The target is a bacterial toxin of the BrnT family, and the binder is a nanobody. The site combines strands of the target with neighbouring loops and helices, offering hydrophobic side chains, exposed backbone and some acidic groups.

Target sequence: MPSDIVCTVQENYVEHYSLGMEFEWDETKAATNQKKHGVSFEEAKTVFDNPLALIFDDEEHSVDEHREIIIGHSRNNRLLLVSYTERPNAIRIISARLATRREREDYEQNAF

Starting nanobody: EVQLVESGGGLVQAGGSLRLSCVASGITVRHRSMAWYRQPPGNERDWVATIGLVRTEYADSVKGRFTVSRDNAKNTLYLQMNSLEPEDTATYYCWDYRLDIWGQGTLVTVSS

Here is the predicted structure of the unmutated complex.
Amino acid sequence: MPSDIVCTVQENYVEHYSLGMEFEWDETKAATNQKKHGVSFEEAKTVFDNPLALIFDDEEHSVDEHREIIIGHSRNNRLLLVSYTERPNAIRIISARLATRREREDYEQNAF
Amino acid sequence: EVQLVESGGGLVQAGGSLRLSCVASGITVRHRSMAWYRQPPGNERDWVATIGLVRTEYADSVKGRFTVSRDNAKNTLYLQMNSLEPEDTATYYCWDYRLDIWGQGTLVTVSS
């Protein structure tokens, strides 16, 4: 606990790791994603602990299973878009990449 | 317009239970991190619990007695409060991390 009883958002108290939730992914897909986008799935999962992150439905890719996109800053302070699906006991990461400039602007404006 | 509306407060005997509701409009509760806070009479607002995207956290003083949850169909957060103590007397607020907005609160009074 921080020295106070308080919100964990202040003074670098946003260092939350994926406690109490399992993550899974295809290791070949993770390697391809790292090569293509420069983002590891280990970094991508840290976005899920960021309380400022936002989720959107990914309607274009939700044909066979419900896919969602989370946008938020990773532990390395990079703004990522992470495509994932929920499994009964896990979050399955499908892909991850840096936000484009337009996506960053939209993210910052839609915070209101 | 974004609104958070708490309800379910009231007078309860020590050892009793209450369930508080926070109905959201203008945001989707499943897509973001949110929290419950409380303000005891004459005191500062204290963090109670956070419901994040992948995990839920509780203040030490309420662990094992209080449970937060979401009802996504009703766009509502709940705070189930069991084994209430007089020290739990407070106005309870829900709060959205991203927008930094509060509801108007619901008063809980726990009598001995």

Residues are numbered sequentially along each chain, not by an antibody scheme. All structures and outcomes here come from computation rather than experiment. Each trial makes one substitution in the template, the best design so far.

## Trial 1: R98S

Q: The binder's Arg98, in CDR3, hydrogen-bonds to the target's Leu52 backbone and to Tyr107, and rests against Leu54 and Tyr107. True or false: R98S would boost predicted affinity.

A: False; predicted affinity falls sharply, and no reliable pose emerges. Serine is probably too short to reach these partners.

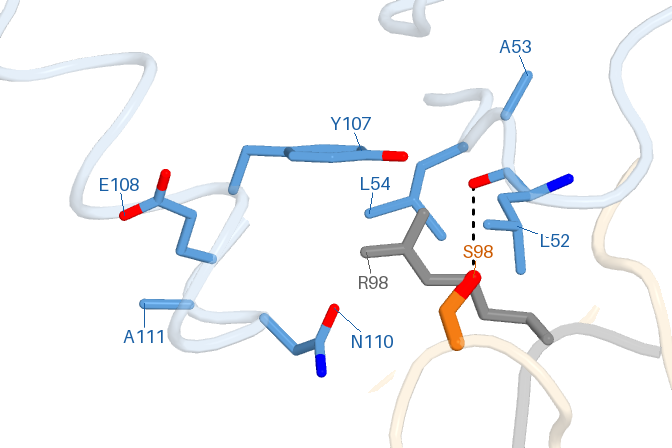
R98S near the target's Leu52, Leu54 and Tyr107, with the old side chain gray, the new one orange and target residues blue. These views use one predicted model apiece and draw its polar contacts as dashes; the description keeps to bonds found in a majority of the models.

## Trial 2: R98F

Q: Is R98F, which replaces that same hydrogen-bonding arginine with an aromatic ring, predicted to harm or help the complex?

A: It helps, and this variant becomes the template. Phe98 lies against the target's Leu52, Leu54, Tyr107 and Asn110. Covering this largely hydrophobic patch seems worth more than the lost hydrogen bonds.

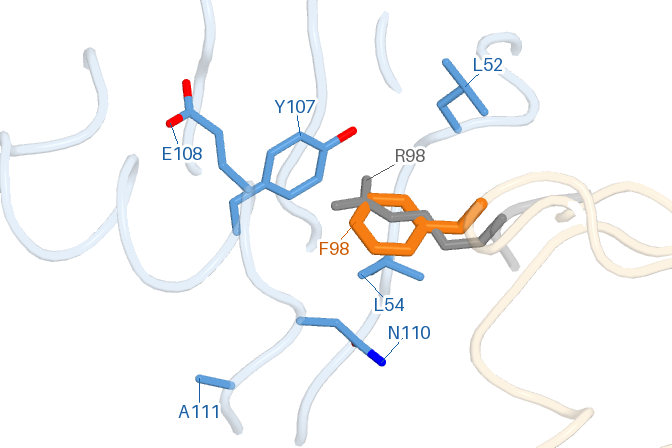
R98F beside the target's Leu52, Leu54, Tyr107 and Asn110.

## Trial 3: F98L

Q: The binder's Phe98 contacts the target's Leu52, Leu54, Tyr107 and Asn110. In what direction, if any, would F98L move predicted binding?

A: Steeply downward, with no dependable pose. Hydrophobicity alone appears insufficient, since leucine lacks both phenylalanine's broad face and arginine's reach.

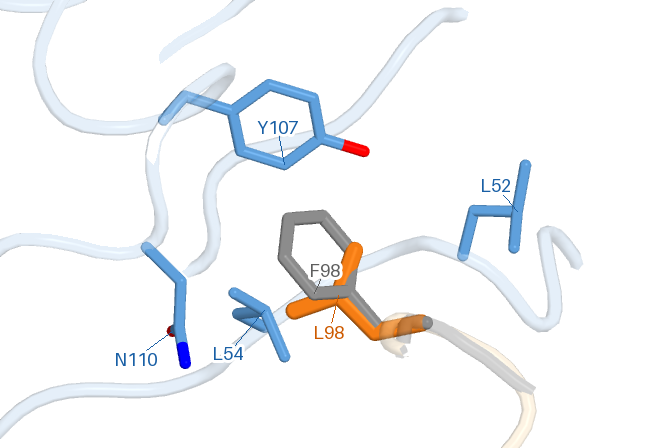
F98L overlaid on the template's pose, near the target's Leu52, Leu54 and Tyr107.

## Trial 4: H31M

Q: The binder's His31, in CDR1, leans on the target's Ile55 and hydrogen-bonds to its backbone through both main chain and side chain. Is the H31M variant expected to keep, gain or lose binding?

A: It is likely to lose a great deal, and its placement is uncertain. Methionine cannot reproduce the ring's hydrogen bond, which may help hold the backbones together.

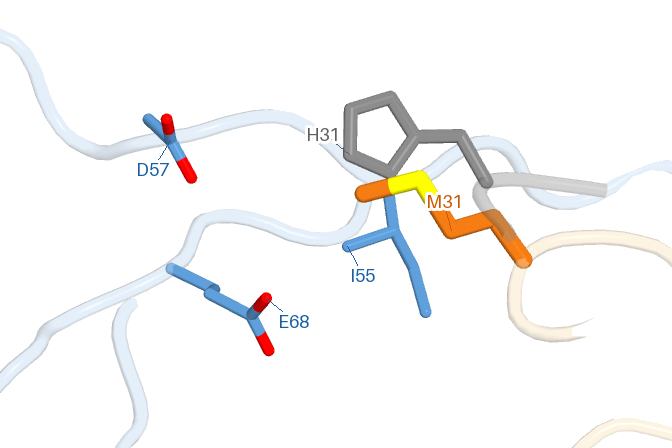
H31M with the target's Ile55, Asp57 and Glu68.

## Trial 5: Y97E

Q: The binder's Tyr97, in CDR3, rests on the target's Pro51. Claim: the Y97E variant is a better predicted binder than the template. Agree or disagree?

A: Disagree; it is predicted to bind far worse and finds no convincing pose. Aromatic rings stack well on proline, and a charged carboxylate is probably a poor substitute.

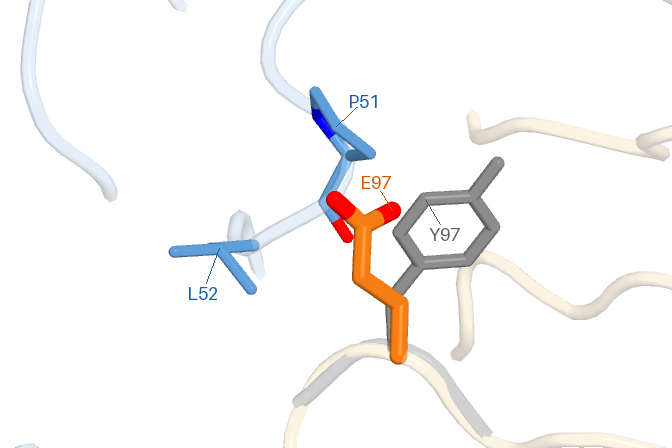
Y97E overlaid on the template's pose, near the target's Pro51 and Leu52.

## Trial 6: R32Y

Q: The binder's Arg32, in CDR1, lies against the target's Leu54. True or false: R32Y would raise modelled affinity.

A: False; modelled affinity drops heavily, with no trustworthy pose. A rigid ring may not fit where the flexible arginine does, though the contacts do not settle the cause.

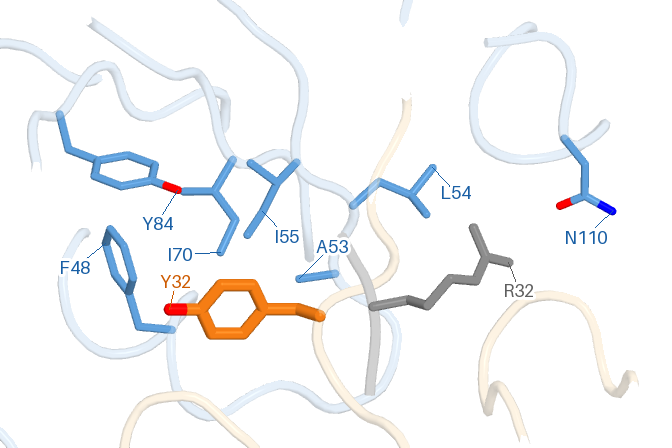
R32Y with the target's Ala53, Leu54 and Ile55 among the residues drawn.

## Trial 7: H31R

Q: The binder's His31 hydrogen-bonds to the target's Ile55 backbone. Is H31R harmful or helpful to the modelled complex?

A: Very harmful, and the binder cannot be placed with confidence. Arginine can donate hydrogen bonds, but it is probably too long to make this one from histidine's position.

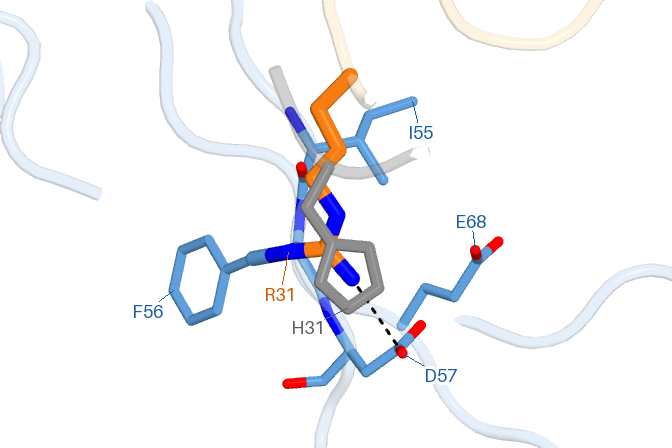
H31R near the target's Ile55, Phe56, Asp57 and Glu68.

## Trial 8: Y97L

Q: Which way, if at all, would Y97L move computed binding, given that the binder's Tyr97 sits on the target's Pro51?

A: Far downward. Leu97 still touches Pro51, so lost contact does not explain the drop. Tyrosine's flat ring may simply suit proline better than a branched chain does.

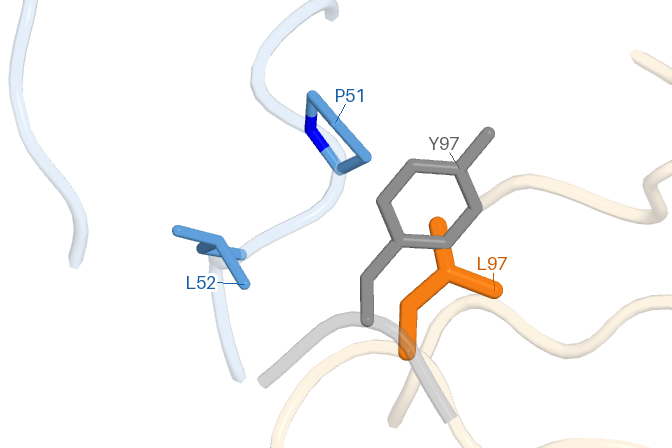
Y97L beside the target's Pro51 and Leu52.

## Trial 9: H31L

Q: The binder's His31 both packs against and hydrogen-bonds to the target's Ile55. Should the H31L variant be expected to keep, gain or lose binding?

A: It is expected to lose much of it. Leu31 still meets Ile55, but the pose shifts and the hydrogen bonds vanish, including the one between backbones. The binder's Arg30 gains a salt bridge to the target's Asp57, which apparently cannot compensate.

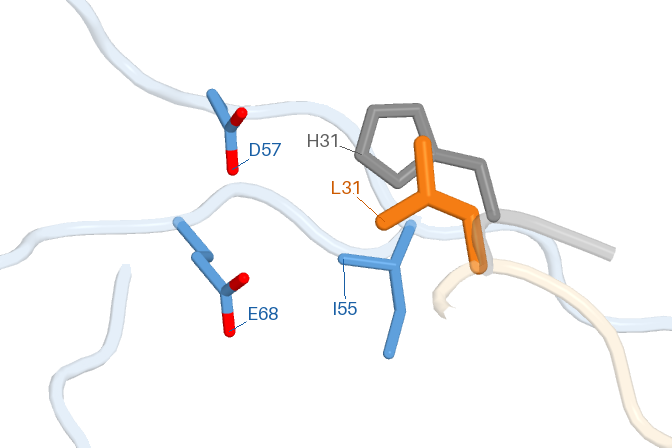
H31L alongside the target's Ile55, Asp57 and Glu68.

## Trial 10: S33G

Q: The binder's Ser33, in CDR1, touches the target's Pro51. Claim: S33G improves on the template's predicted binding. Agree or disagree?

A: Disagree; predicted binding is much worse, and no clear pose forms. Glycine removes the small side chain that meets Pro51 and may also loosen the binder's backbone.

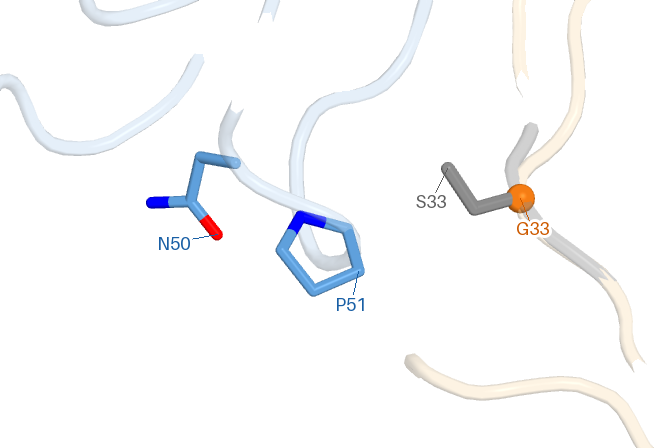
S33G overlaid on the template's pose, near the target's Asn50 and Pro51.

## Trial 11: R30A

Q: In this template the binder's Arg30, in CDR1, forms a salt bridge with the target's Glu68. True or false: R30A would strengthen predicted binding.

A: False; predicted binding weakens greatly, leaving no reliable pose. Alanine has neither charge nor reach, which suggests the salt bridge helps anchor the loop.

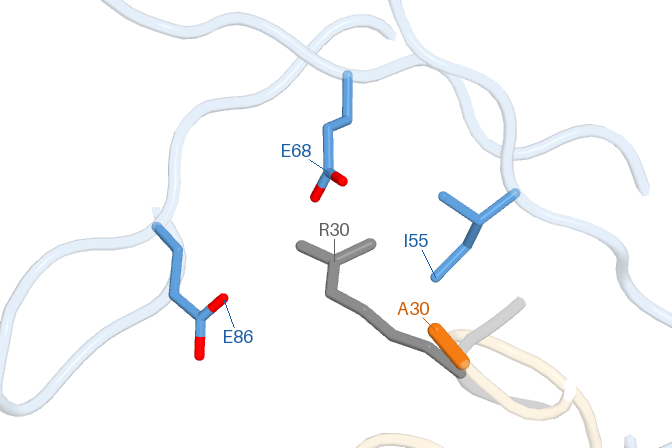
R30A overlaid on the template's pose, with the target's Ile55, Glu68 and Glu86.

## Trial 12: R30H

Q: Is R30H, replacing the binder arginine that pairs with the target's Glu68, predicted to be harmful or helpful?

A: Harmful, though less so than alanine. The pose moves, the salt bridge is gone and His30 only grazes the target's Ile55. Shorter and mostly uncharged, histidine seems a poor partner for the glutamate.

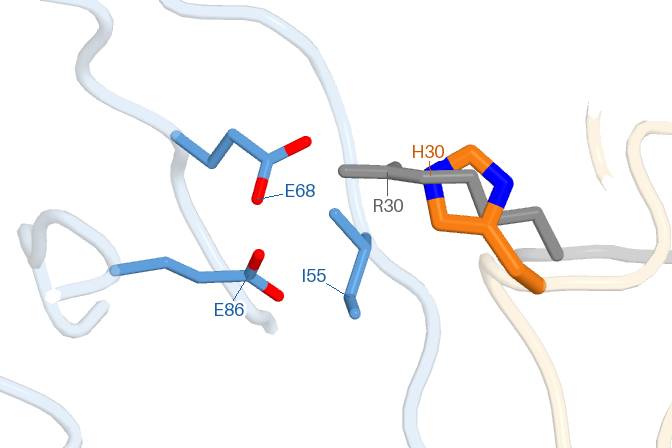
R30H near the target's Ile55, Glu68 and Glu86.

## Trial 13: F98G

Q: The binder's Phe98 covers the patch around the target's Leu54 and Tyr107. In what direction, if any, would F98G move modelled binding?

A: Sharply downward, without a credible pose. Glycine presumably leaves the patch bare, in keeping with the results for serine and leucine.

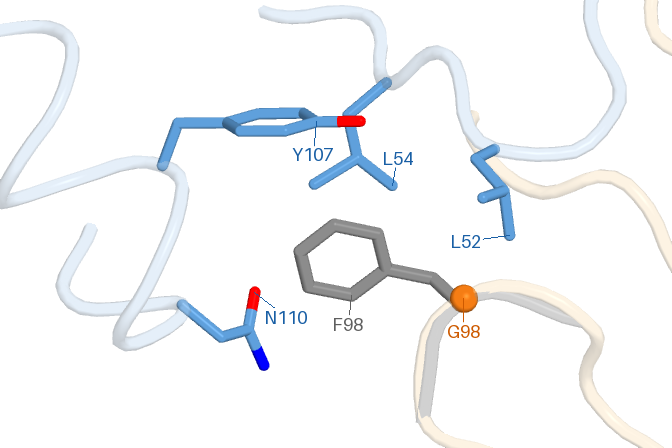
F98G overlaid on the template's pose, near the target's Leu52, Leu54 and Tyr107.

## Trial 14: L53I

Q: The binder's Leu53, in CDR2, nestles against the target's Ala53, Ile55 and Ile70. Is the L53I variant expected to keep, gain or lose binding?

A: It is likely to gain, and it becomes the template, carrying L53I alongside R98F. Ile53 touches the same target residues, so the contacts offer no explanation. Branching closer to the backbone may improve the fit or steady the loop.

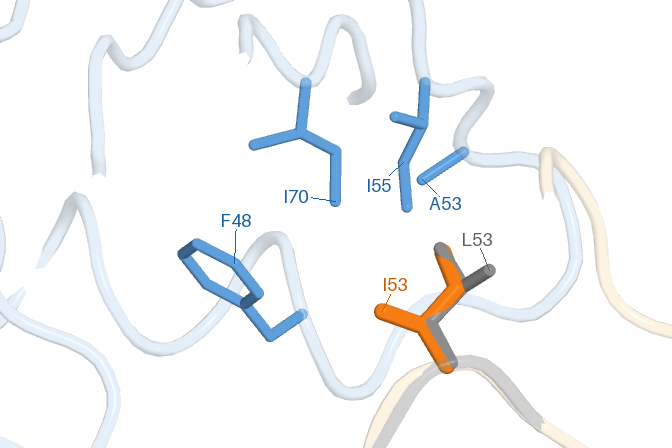
L53I with the earlier binder overlaid on the new pose, near the target's Ala53, Ile55 and Ile70.

## Trial 15: R55S

Q: The binder's Arg55, in CDR2, only brushes the target's Leu19 and Asp49. Claim: the R55S variant is a better predicted binder than the template. Agree or disagree?

A: Disagree; it is predicted to bind far worse. Ser55 makes no lasting contact with the target, and the pose shifts. Such light contacts hardly explain so large a loss, but arginine's attraction to the acidic Asp49 may contribute.

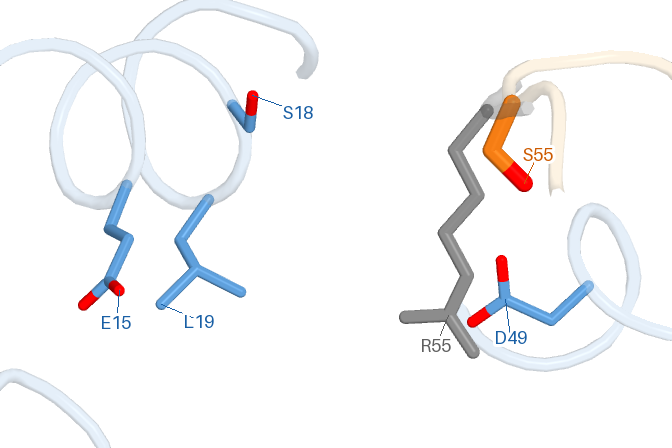
R55S near the target's Glu15, Leu19 and Asp49.

## Trial 16: H31R

Q: In the template that now includes L53I, the binder's His31 still hydrogen-bonds to the target's Ile55. True or false: H31R would boost computed affinity here.

A: False; computed affinity again plunges. In a shifted pose, Arg31 touches Ile55 and forms a salt bridge with the target's Glu86, but the hydrogen bonds to Ile55 disappear. The binder's Arg32 also leaves the target's Leu54, and the binder's Ile53 leaves the target's Ile70. The new charge pair seems to come at the cost of the surrounding fit.

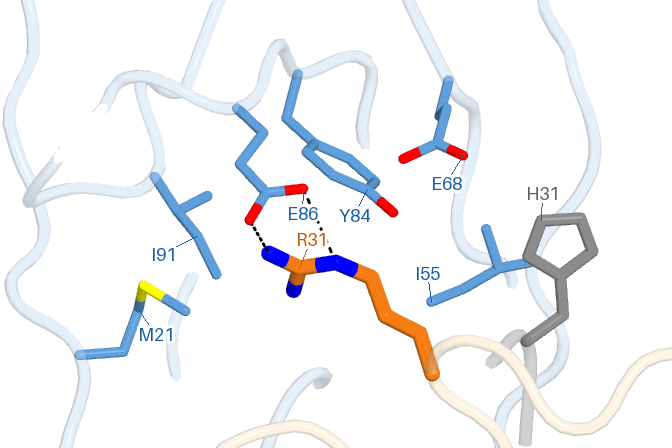
H31R with the earlier binder overlaid on the new pose, near the target's Ile55, Glu68 and Glu86.

## Trial 17: Y97W

Q: The binder's Tyr97 lies on the target's Pro51. Is Y97W, with its larger ring system, harmful or helpful to the predicted complex?

A: Very harmful, and no dependable pose is found. Being aromatic is apparently not enough. Together with the glutamate and leucine results, this suggests that tyrosine's particular size and shape matter.

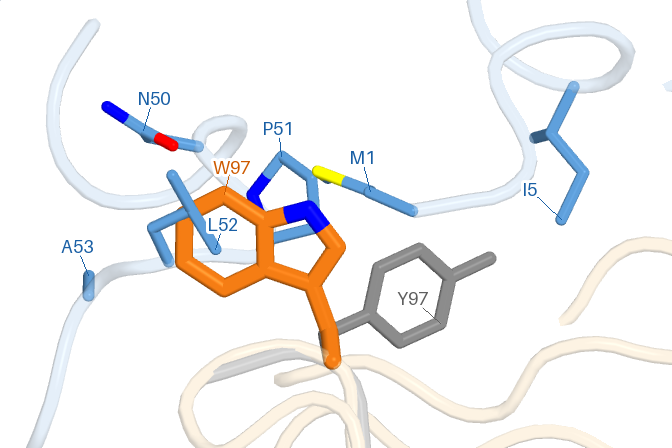
Y97W overlaid on the template's pose, near the target's Asn50, Pro51 and Leu52.

## Trial 18: Y58D

Q: The binder's Tyr58, in CDR2, has no persistent contact with the target. In what direction, if any, would Y58D move predicted binding?

A: In neither; it stays about level, and the template is unchanged. Asp58 also stays clear of the target, which probably explains why so different a side chain is tolerated.

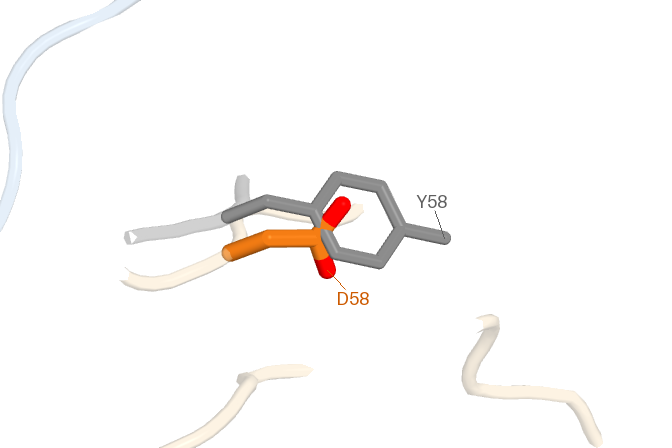
Y58D, with no target residue close enough to be drawn.

## Trial 19: R30N

Q: In this template the binder's Arg30 forms salt bridges with the target's Asp57 and Glu68. Is the R30N variant expected to keep, gain or lose binding?

A: It is expected to lose heavily, and its pose is uncertain. Asparagine is polar but short and neutral, so it probably cannot stand in for a long, positive side chain between these acids.

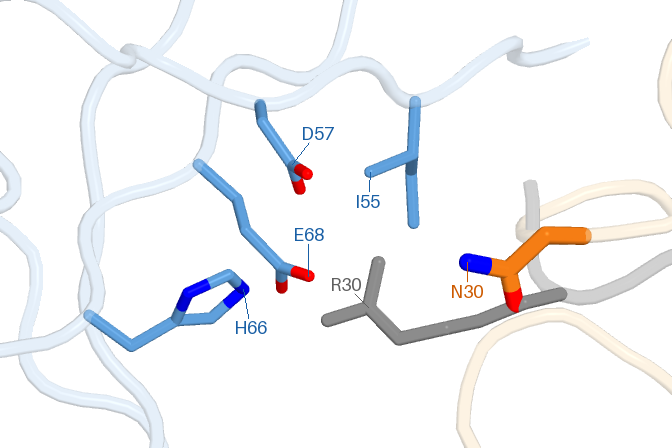
R30N overlooking the target's Ile55, Asp57, His66 and Glu68.

## The resulting design

The best design overall carries R98F and L53I. It is predicted to bind far better than the starting nanobody, with moderate confidence in the modelled interface.

Final nanobody: EVQLVESGGGLVQAGGSLRLSCVASGITVRHRSMAWYRQPPGNERDWVATIGIVRTEYADSVKGRFTVSRDNAKNTLYLQMNSLEPEDTATYYCWDYFLDIWGQGTLVTVSS

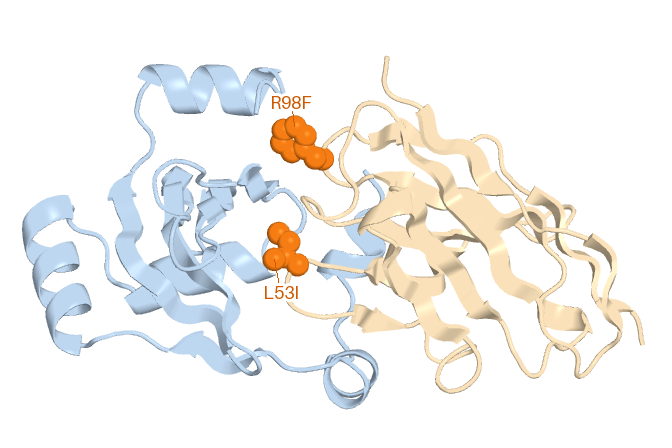
The whole final complex, with the target pale blue, the binder pale orange and the side chains that differ from the start shown as orange spheres.

## What this target wants

The predictions favor a binder that covers the hydrophobic surface around the target's Pro51 to Ile55 and secures it with well-placed polar contacts. At binder position 98 they favor phenylalanine against the target's Leu52, Leu54, Tyr107 and Asn110. At binder position 53, isoleucine is preferred to leucine against the target's Ala53, Ile55 and Ile70.

In CDR1, they favor a long, positive Arg30 for the target's Asp57 and Glu68, and His31 for hydrogen bonding to the target's Ile55 backbone. The binder's Ser33 and Tyr97 are best kept against the target's Pro51, as are the binder's Arg32 and Arg55 in their own places, although the reasons for those arginines are less clear. The binder's Val54 also meets the target's Met21 and Phe48, but no trial tests it.

The predictions argue against shrinking binder position 98, removing the positive charge at 30 or 55, placing tyrosine at 32, or trading His31's hydrogen bonds for hydrophobic contact or a new salt bridge. Even similar side chains fare badly in place of Tyr97. Binder position 58, away from the target, tolerates aspartate with no predicted gain.